The target is a biliverdin-producing heme oxygenase from Nonlabens, a member of the enzyme family that opens the heme ring. The binder is a helical minibinder of 66 residues.

Target sequence: MSILNRLREETRPAHIDLEQVSGAHRIMDHSITLSQYKKLLQANYHAYAKAESHLSSSQNNSIAAWILADLQAIDPTFTPRSYKPQSATIENQLGIKYVIEGSLLGGAMIAQHIKQCEHLAHLPDQQFYAAGTPQRAMRWRQFMKEMKAVDFSKEQQDKIVNQANETFNWFAQEFNKSR

Starting binder: KKLTIEEAYELAREASKDFPEDDRDIAFFILFELIDSSPEELLEFVKKYFPDYYEPFKRVVERRSR

Backbone model:
Amino acid sequence: MSILNRLREETRPAHIDLEQVSGAHRIMDHSITLSQYKKLLQANYHAYAKAESHLSSSQNNSIAAWILADLQAIDPTFTPRSYKPQSATIENQLGIKYVIEGSLLGGAMIAQHIKQCEHLAHLPDQQFYAAGTPQRAMRWRQFMKEMKAVDFSKEQQDKIVNQANETFNWFAQEFNKSR
Amino acid sequence: KKLTIEEAYELAREASKDFPEDDRDIAFFILFELIDSSPEELLEFVKKYFPDYYEPFKRVVERRSR
């Protein structure tokens, strides 16, 4: 079984659990208030910033930075929590990237629903849920290249999958705190 | 004319059949970046940014336009 098939199958329960606590359904049914949207973005910011603190890649295209810009457009006084860089193995970094790069799928659809939310109609185009750029697909392609560069042993695959599940749990923890 | 969400999904699904199995998610990432785009805008985007995947998308767009 390929590492990508293992990731899809073995993280499915954690992914489903995360979707249940995220509150993004309020965007999809157009009921979300500005206060709820701000809390959703804050939880996402902290989760992505924590996850990205384990990555050795450049911060120029940081997802947390996109969310921060959206938050500061809503509330210029928002002060982000600082996350110190962490040392992580390549397997742990790949597990984290699976979650954060894969989570960008569907952002353009959410962006369309944001435009229909009464309480969000005055906001500028959002960077986190942006549409019409190559960035999310190019990031996923780069992740795929990294995954194909190595023929991972079973032990390495176990580490990647375990970290992906833990990363979903970091996200769920942030959404549960913001409730 | 712009693609509906359902049309875009089917276009991505059809094009992805010609992708390597592990790359099939890329077709959907591309389509979701271009939701509410015309087929012509989709092909221009793919040709510019993802040329390795252009021919599968082109083939499906041309088939559907007949």

The site is mostly helical, with short loops, and mixes hydrophobic side chains such as the target's Leu105, Met109 and Trp140 with basic ones such as Arg8, Arg136 and Arg141. The binder meets it mainly through its second helix and the loops at either end. All structures and binding effects here are computed, and none is measured. The starting binder is the current lead, and each mutant is built on and compared with the lead of the moment.

What do Asp23Tyr and Phe29Trp do together? The binder's Asp23, in a loop, forms a salt bridge with the target's Lys148. Phe29, on the second helix, sits against the target's Leu104, Leu105, Arg136, Ala137 and Trp140.

Result: The mutant ranks lower and has no reliable placement on the target. The lost charge or the extra bulk could be responsible.

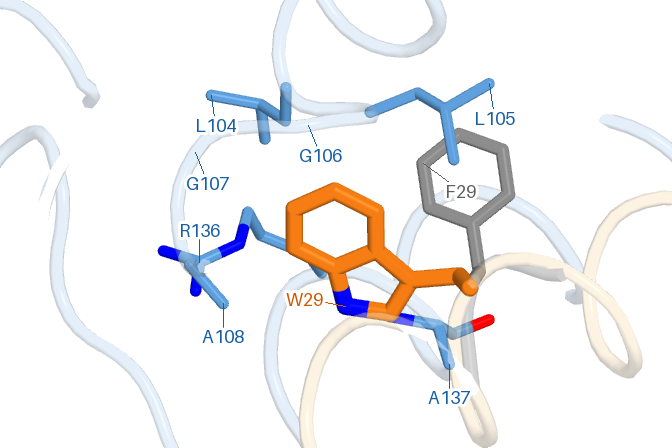
Phe29Trp overlaid on the earlier pose near target Leu105 and Arg136, with the old side chain gray, the new one orange and target residues blue. The close-ups each come from a single predicted structure, whose polar contacts are dashed; the discussion ignores those that don't recur across predictions.

How about Asp25Lys with Ile35Val? Asp25, on the second helix, pairs with the target's Arg8 and touches Trp140, while Ile35, in the following loop, rests on the target's Gln112.

Result: Predicted affinity is lower, and the binding mode is uncertain. A lysine facing Arg8 may turn attraction into repulsion, though neither mutation is tested alone.

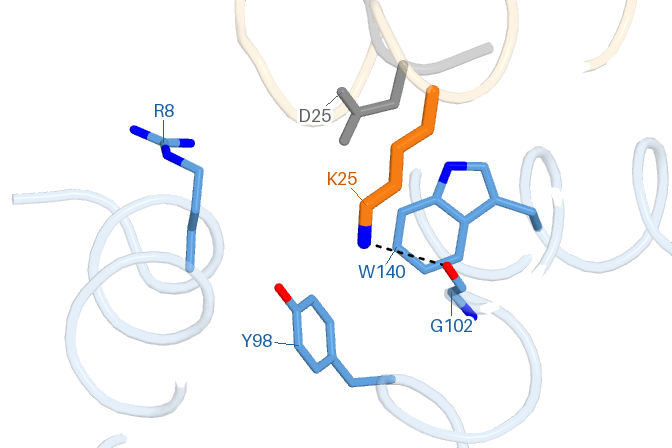
Asp25Lys with target Arg8, Tyr98 and Trp140.

What happens when Ile26Val and Glu33Ala shorten two side chains on the second helix? Ile26 lies against the target's Arg141. Glu33 forms a salt bridge with the target's Arg136, touches Thr133 and makes a backbone hydrogen bond with Gly132.

Result: This mutant is expected to be a stronger binder and becomes the current lead. Val26 only grazes the target's Trp140 and Met144. Ala33 gives up the salt bridge, but contacts the target's Pro134 and bonds backbone to backbone with Thr133. The binder's Phe28 also reaches the target's Leu105, so smaller side chains may let the helix seat better.

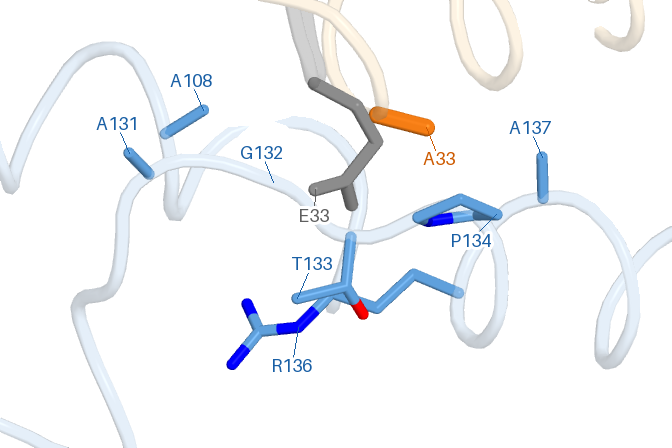
Glu33Ala with target Thr133, Pro134 and Arg136.

Where do Asp23Thr, Ile30Met and Phe50Lys take the design? Asp23 pairs with the target's Lys148 and touches Met144, and Ile30 brushes the target's Ala137. Phe50, in a later loop, covers the target's Ala137, Met138 and Arg141.

Result: The mutant ranks far lower, with no dependable pose. One plausible cause is that Lys50 trades an aromatic ring for a positive charge beside Arg141.

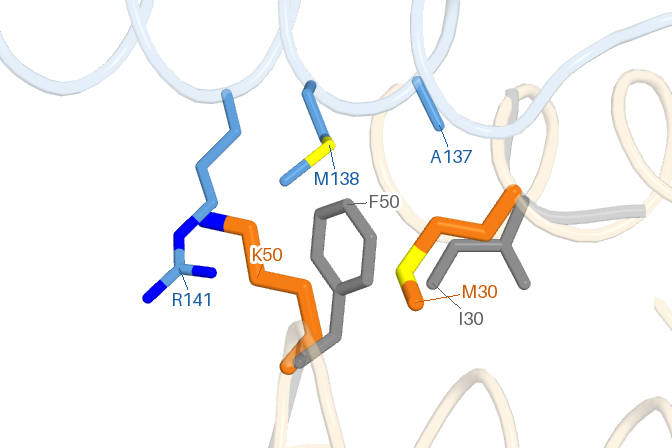
Phe50Lys and Ile30Met overlaid on the earlier pose, with target Ala137, Met138 and Arg141.

What if Val26Leu, Phe29Gly and Ala33Leu redistribute bulk along the helix? Val26 makes only light contact, Phe29 sits among the target's Gly102, Leu104, Leu105, Ala137 and Trp140, and Ala33 meets the target's Thr133 and Pro134.

Result: Predicted affinity is much lower, and the complex is poorly defined. Glycine probably leaves a hole at the center of the interface, while the leucines may crowd its flanks.

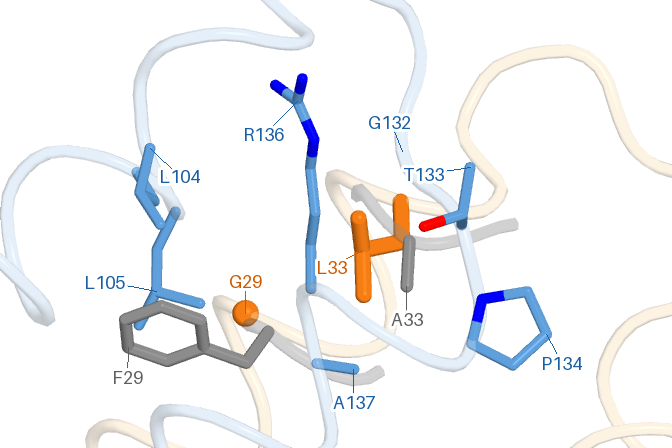
Ala33Leu and Phe29Gly with target Leu105, Thr133, Pro134 and Arg136.

What does Phe29Glu do by itself? It puts an acid where the ring meets those largely nonpolar target residues, including Leu104, Leu105 and Trp140.

Result: The mutant ranks higher and takes over as the current lead. The pose shifts, and Glu29 forms a salt bridge with the target's Arg136 and hydrogen bonds to the backbone of Gly106, Gly107 and Ala108. These three lie where a target helix begins, and the free backbone NH groups at a helix start are natural partners for a carboxylate. That probably explains why an acid suits such an oily-looking spot. The binder's Tyr9 also gains contacts with the target's Met109 and His113, and binder Asp22 pairs with target Arg8.

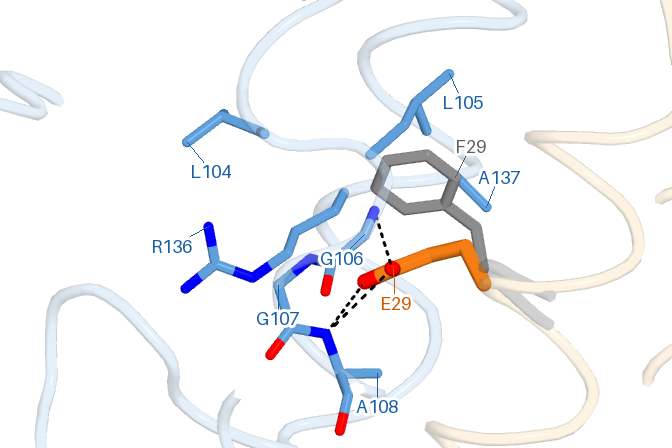
Phe29Glu with the old binder overlaid on the new pose, near target Gly106, Gly107, Ala108 and Arg136.

How do Glu29Tyr and Phe32Ser fare? Glu29 holds the polar network just described, and Phe32, a helical turn along, leans on the target's Ala108, Met109 and Gln112.

Result: A much weaker binder is expected, with no convincing docked structure. Tyrosine cannot reproduce the salt bridge, although Ser32 may share the blame.

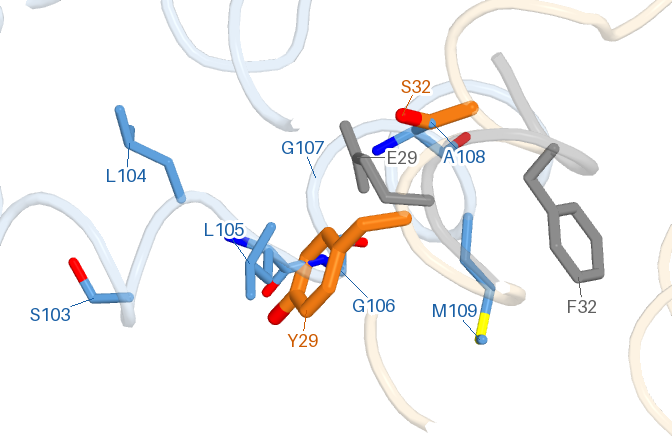
Glu29Tyr and Phe32Ser overlaid on the earlier pose, with target Gly106, Gly107, Ala108 and Met109.

What comes of Tyr9Thr with Asp25Gly? Tyr9, on the first helix, touches the target's Met109 and hydrogen bonds to His113. Asp25 now lies against the target's Leu105.

Result: Predicted affinity is higher, and both mutations join the current lead. Each new residue only skims its neighbor, but the binder's loop gains contacts: Glu21 with the target's Arg8, and Asp22 and Asp23 through hydrogen bonds with the target's Trp140. Removing bulk, or a charge next to leucine, may allow a closer approach.

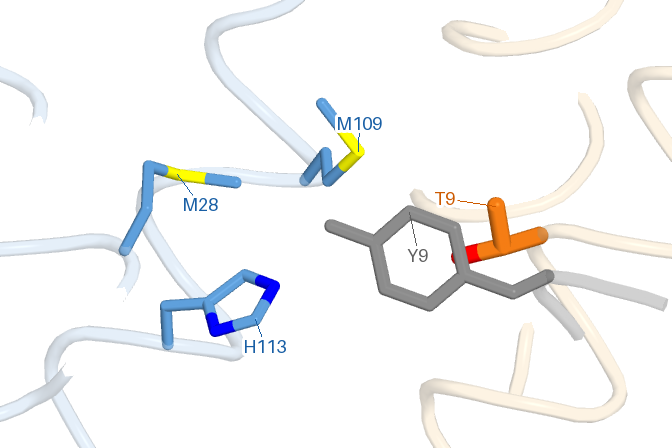
Tyr9Thr with target Met28, Met109 and His113.

What about Glu29Leu alone? Besides its backbone bonds and salt bridge, Glu29 touches the target's Leu105, Ala108 and Ala137.

Result: This mutant ranks far lower and cannot be placed with confidence. Leucine is similar in size but has no polar tip, which suggests that the carboxylate matters more than filling the space.

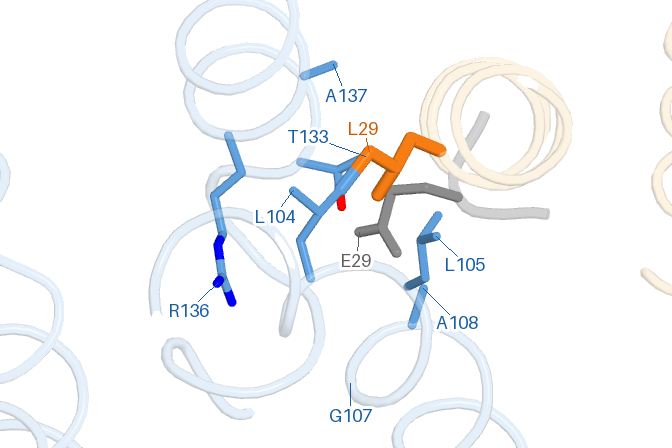
Glu29Leu with target Leu105, Gly107, Ala108 and Arg136.

What follows from Glu6Asp, Phe28Tyr and Ala33Leu? Glu6, on the first helix, has no lasting target contact. Phe28 rests on the target's Met109, and Ala33 on its Thr133 and Pro134.

Result: Predicted affinity is far lower, and no clear pose emerges. Both mutants carrying Leu33 do badly, which hints at limited room there, but each has other mutations too.

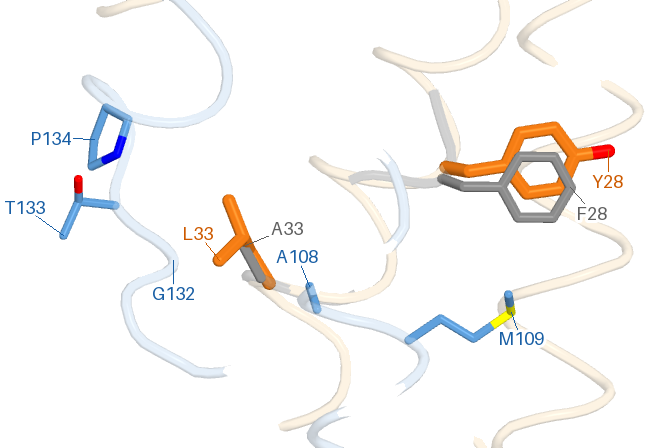
Ala33Leu and Phe28Tyr with target Met109, Thr133 and Pro134.

How does the binder respond to Glu21Lys, Asp22Lys and Glu29Gln? The loop acids Glu21 and Asp22 both pair with the target's Arg8, Asp22 also bonds to its Trp140, and Glu29 pairs with its Arg136.

Result: It is expected to bind much more weakly, and its position is unresolved. All three salt bridges lose their acid, and two lysines near Arg8 probably add repulsion.

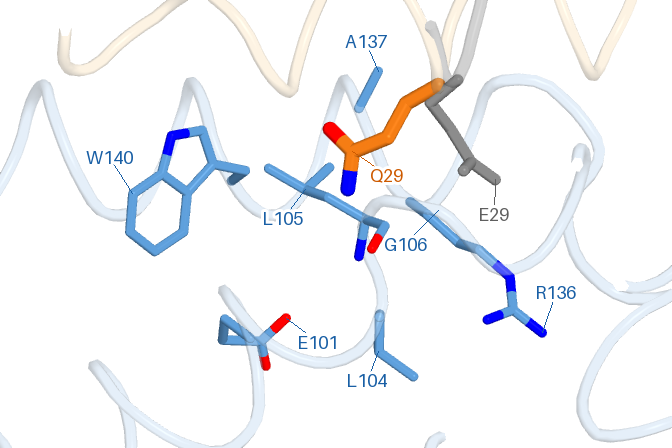
Glu29Gln overlaid on the earlier pose, with target Leu105, Gly106 and Arg136.

What do Val26Ile, Ile35His and Phe50Trp bring? Val26 now touches the target's Leu105, Ile35 its Gln112, and Phe50 its Ala137, Met138 and Arg141.

Result: The mutant ranks far below the current lead, without a trustworthy pose. Larger or differently shaped side chains may disturb a close fit, but no single cause stands out.

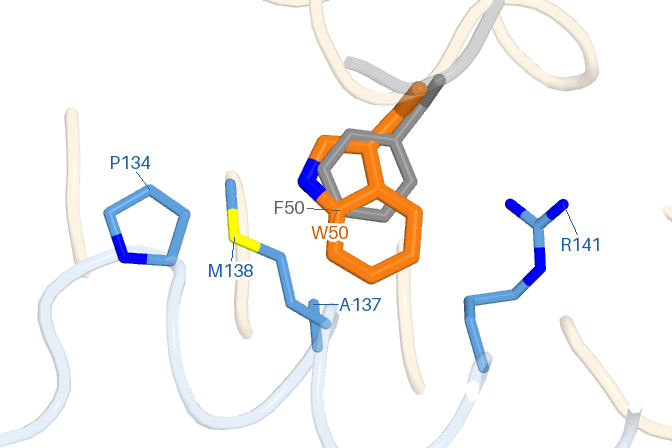
Phe50Trp overlaid on the earlier pose, with target Pro134, Met138 and Arg141.

What is the effect of Gly25Ser, Val26Ala and Glu29Gln? Gly25 and Val26 both border the target's Leu105, the glycine only lightly, while Glu29 links the target's Arg136 and the Gly106 to Ala108 backbone.

Result: Predicted affinity is again much lower, and the docking is uncertain. Glutamine keeps glutamate's shape without its charge, so this fits a need for the acid, though the other two mutations could contribute.

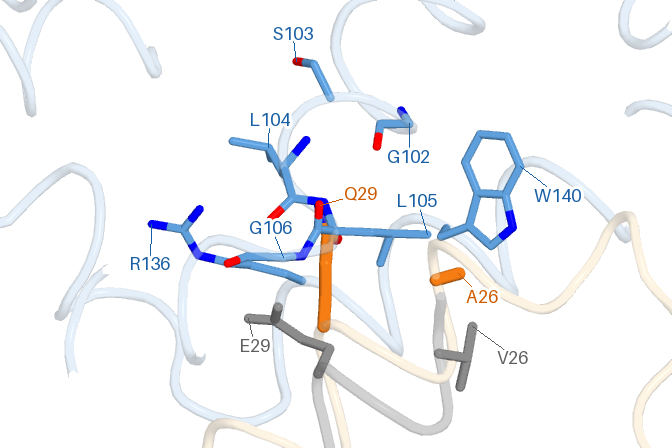
Glu29Gln and Val26Ala overlaid on the earlier pose, with target Leu105, Gly106 and Arg136.

How do Phe19Ile, Asp22Glu and Phe32Gly play out? Phe19, in a loop, has no regular target partner. Asp22 engages the target's Arg8 and Trp140, and Phe32 its Ala108, Met109 and Gln112.

Result: A stronger binder is predicted, and it becomes the current lead. Ile19 still makes no steady contact. Glu22 keeps both interactions and reaches the target's Met144, though binder Glu21 loses its salt bridge to Arg8. Gly32 makes a backbone hydrogen bond with the target's Gln112. New bonds also link binder Thr9 to target His113 and binder Gly25 to target Gly106. The helix may sit closer without the ring, but the credit cannot be divided.

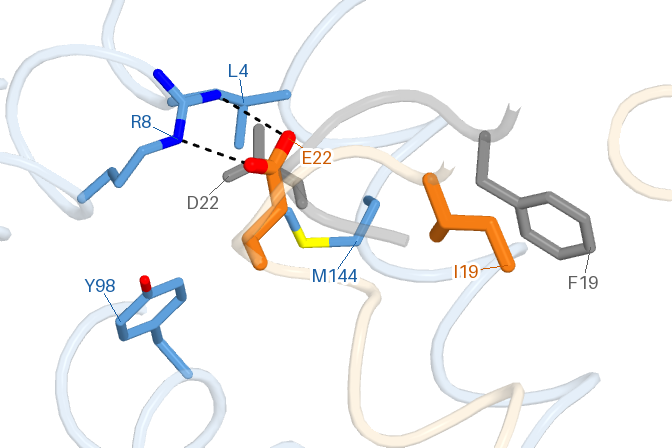
Asp22Glu and Phe19Ile with target Leu4, Arg8 and Met144.

What changes with Leu34Gln, Ile35Val and Arg66Gln? Leu34 ends the second helix against the target's Pro134, Ile35 touches its Gln112, and the terminal Arg66 has no steady partner.

Result: The mutant ranks lower. Val35 still meets Gln112, but Gln34 and the binder's Ala33 both lose touch with Pro134, so reduced hydrophobic cover of the proline is a likely reason. The binder's Glu21 regains its salt bridge to Arg8 but also nears the target's like-charged Glu9.

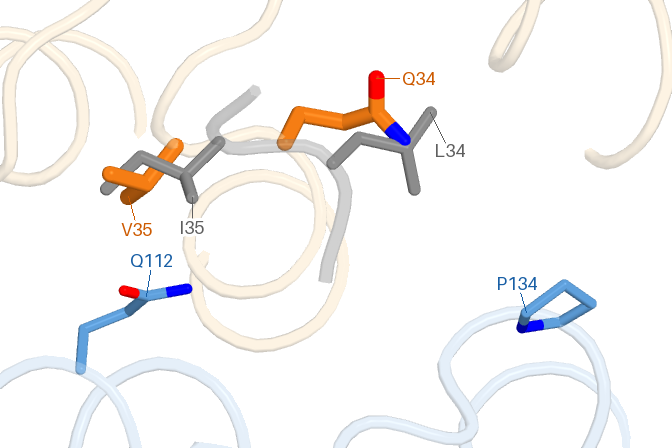
Ile35Val and Leu34Gln with target Gln112 and Pro134.

Does Asp18Glu make a difference? Asp18, on the first helix, has no persistent contact with the target.

Result: Predicted affinity is essentially unchanged, and the current lead stays. Glu18 makes no steady contact either, so the neutral outcome is unsurprising.

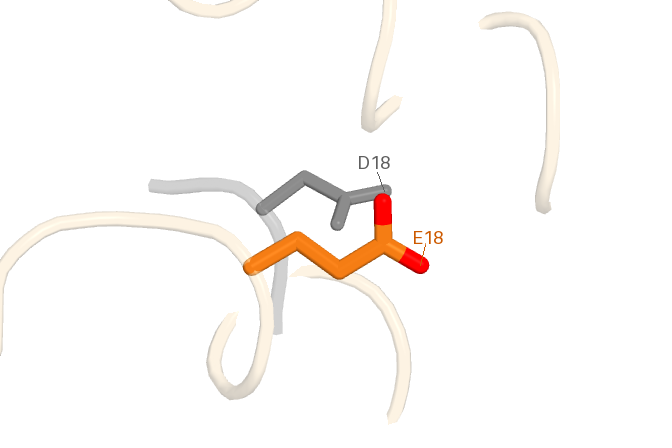
Asp18Glu, with no target residue close enough to draw.

The best design overall carries Tyr9Thr, Phe19Ile, Asp22Glu, Asp25Gly, Ile26Val, Phe29Glu, Phe32Gly and Glu33Ala. It ranks far higher than the starting binder, and its interface is predicted with confidence.

Final binder: KKLTIEEATELAREASKDIPEEDRGVAFEILGALIDSSPEELLEFVKKYFPDYYEPFKRVVERRSR

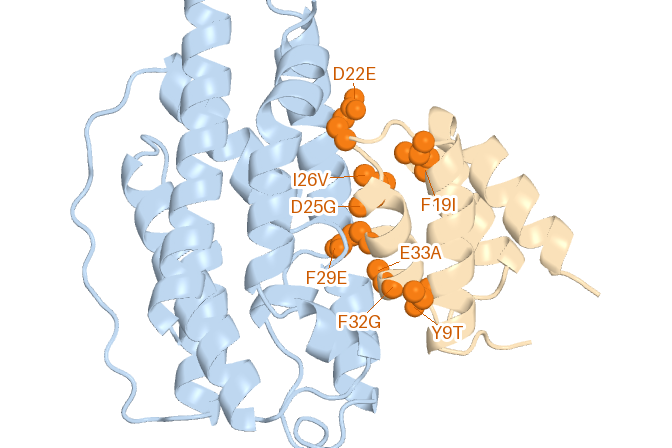
The final complex, with the target pale blue, the binder pale orange and side chains that differ from the start as orange spheres.

For this target, the predictions most clearly favor glutamate at binder position 29, joining the target's Arg136 to its Gly106 to Ala108 backbone. Around it they favor small residues at binder positions 25, 26, 32 and 33, along with threonine at 9 facing the target's His113, though these were only tested in combinations. Acids at binder positions 21 and 22 complement the target's Arg12 and Arg8. Hydrophobic side chains complete the interface: binder Phe28 on target Met109, Leu34 on Pro134, Ile35 on Gln112, and Phe50 on Met138 and Arg141. The predictions argue against removing the charge at 29 and, less directly, against lysines facing the target's arginines, added bulk at 33 or 50, and a polar residue at 34.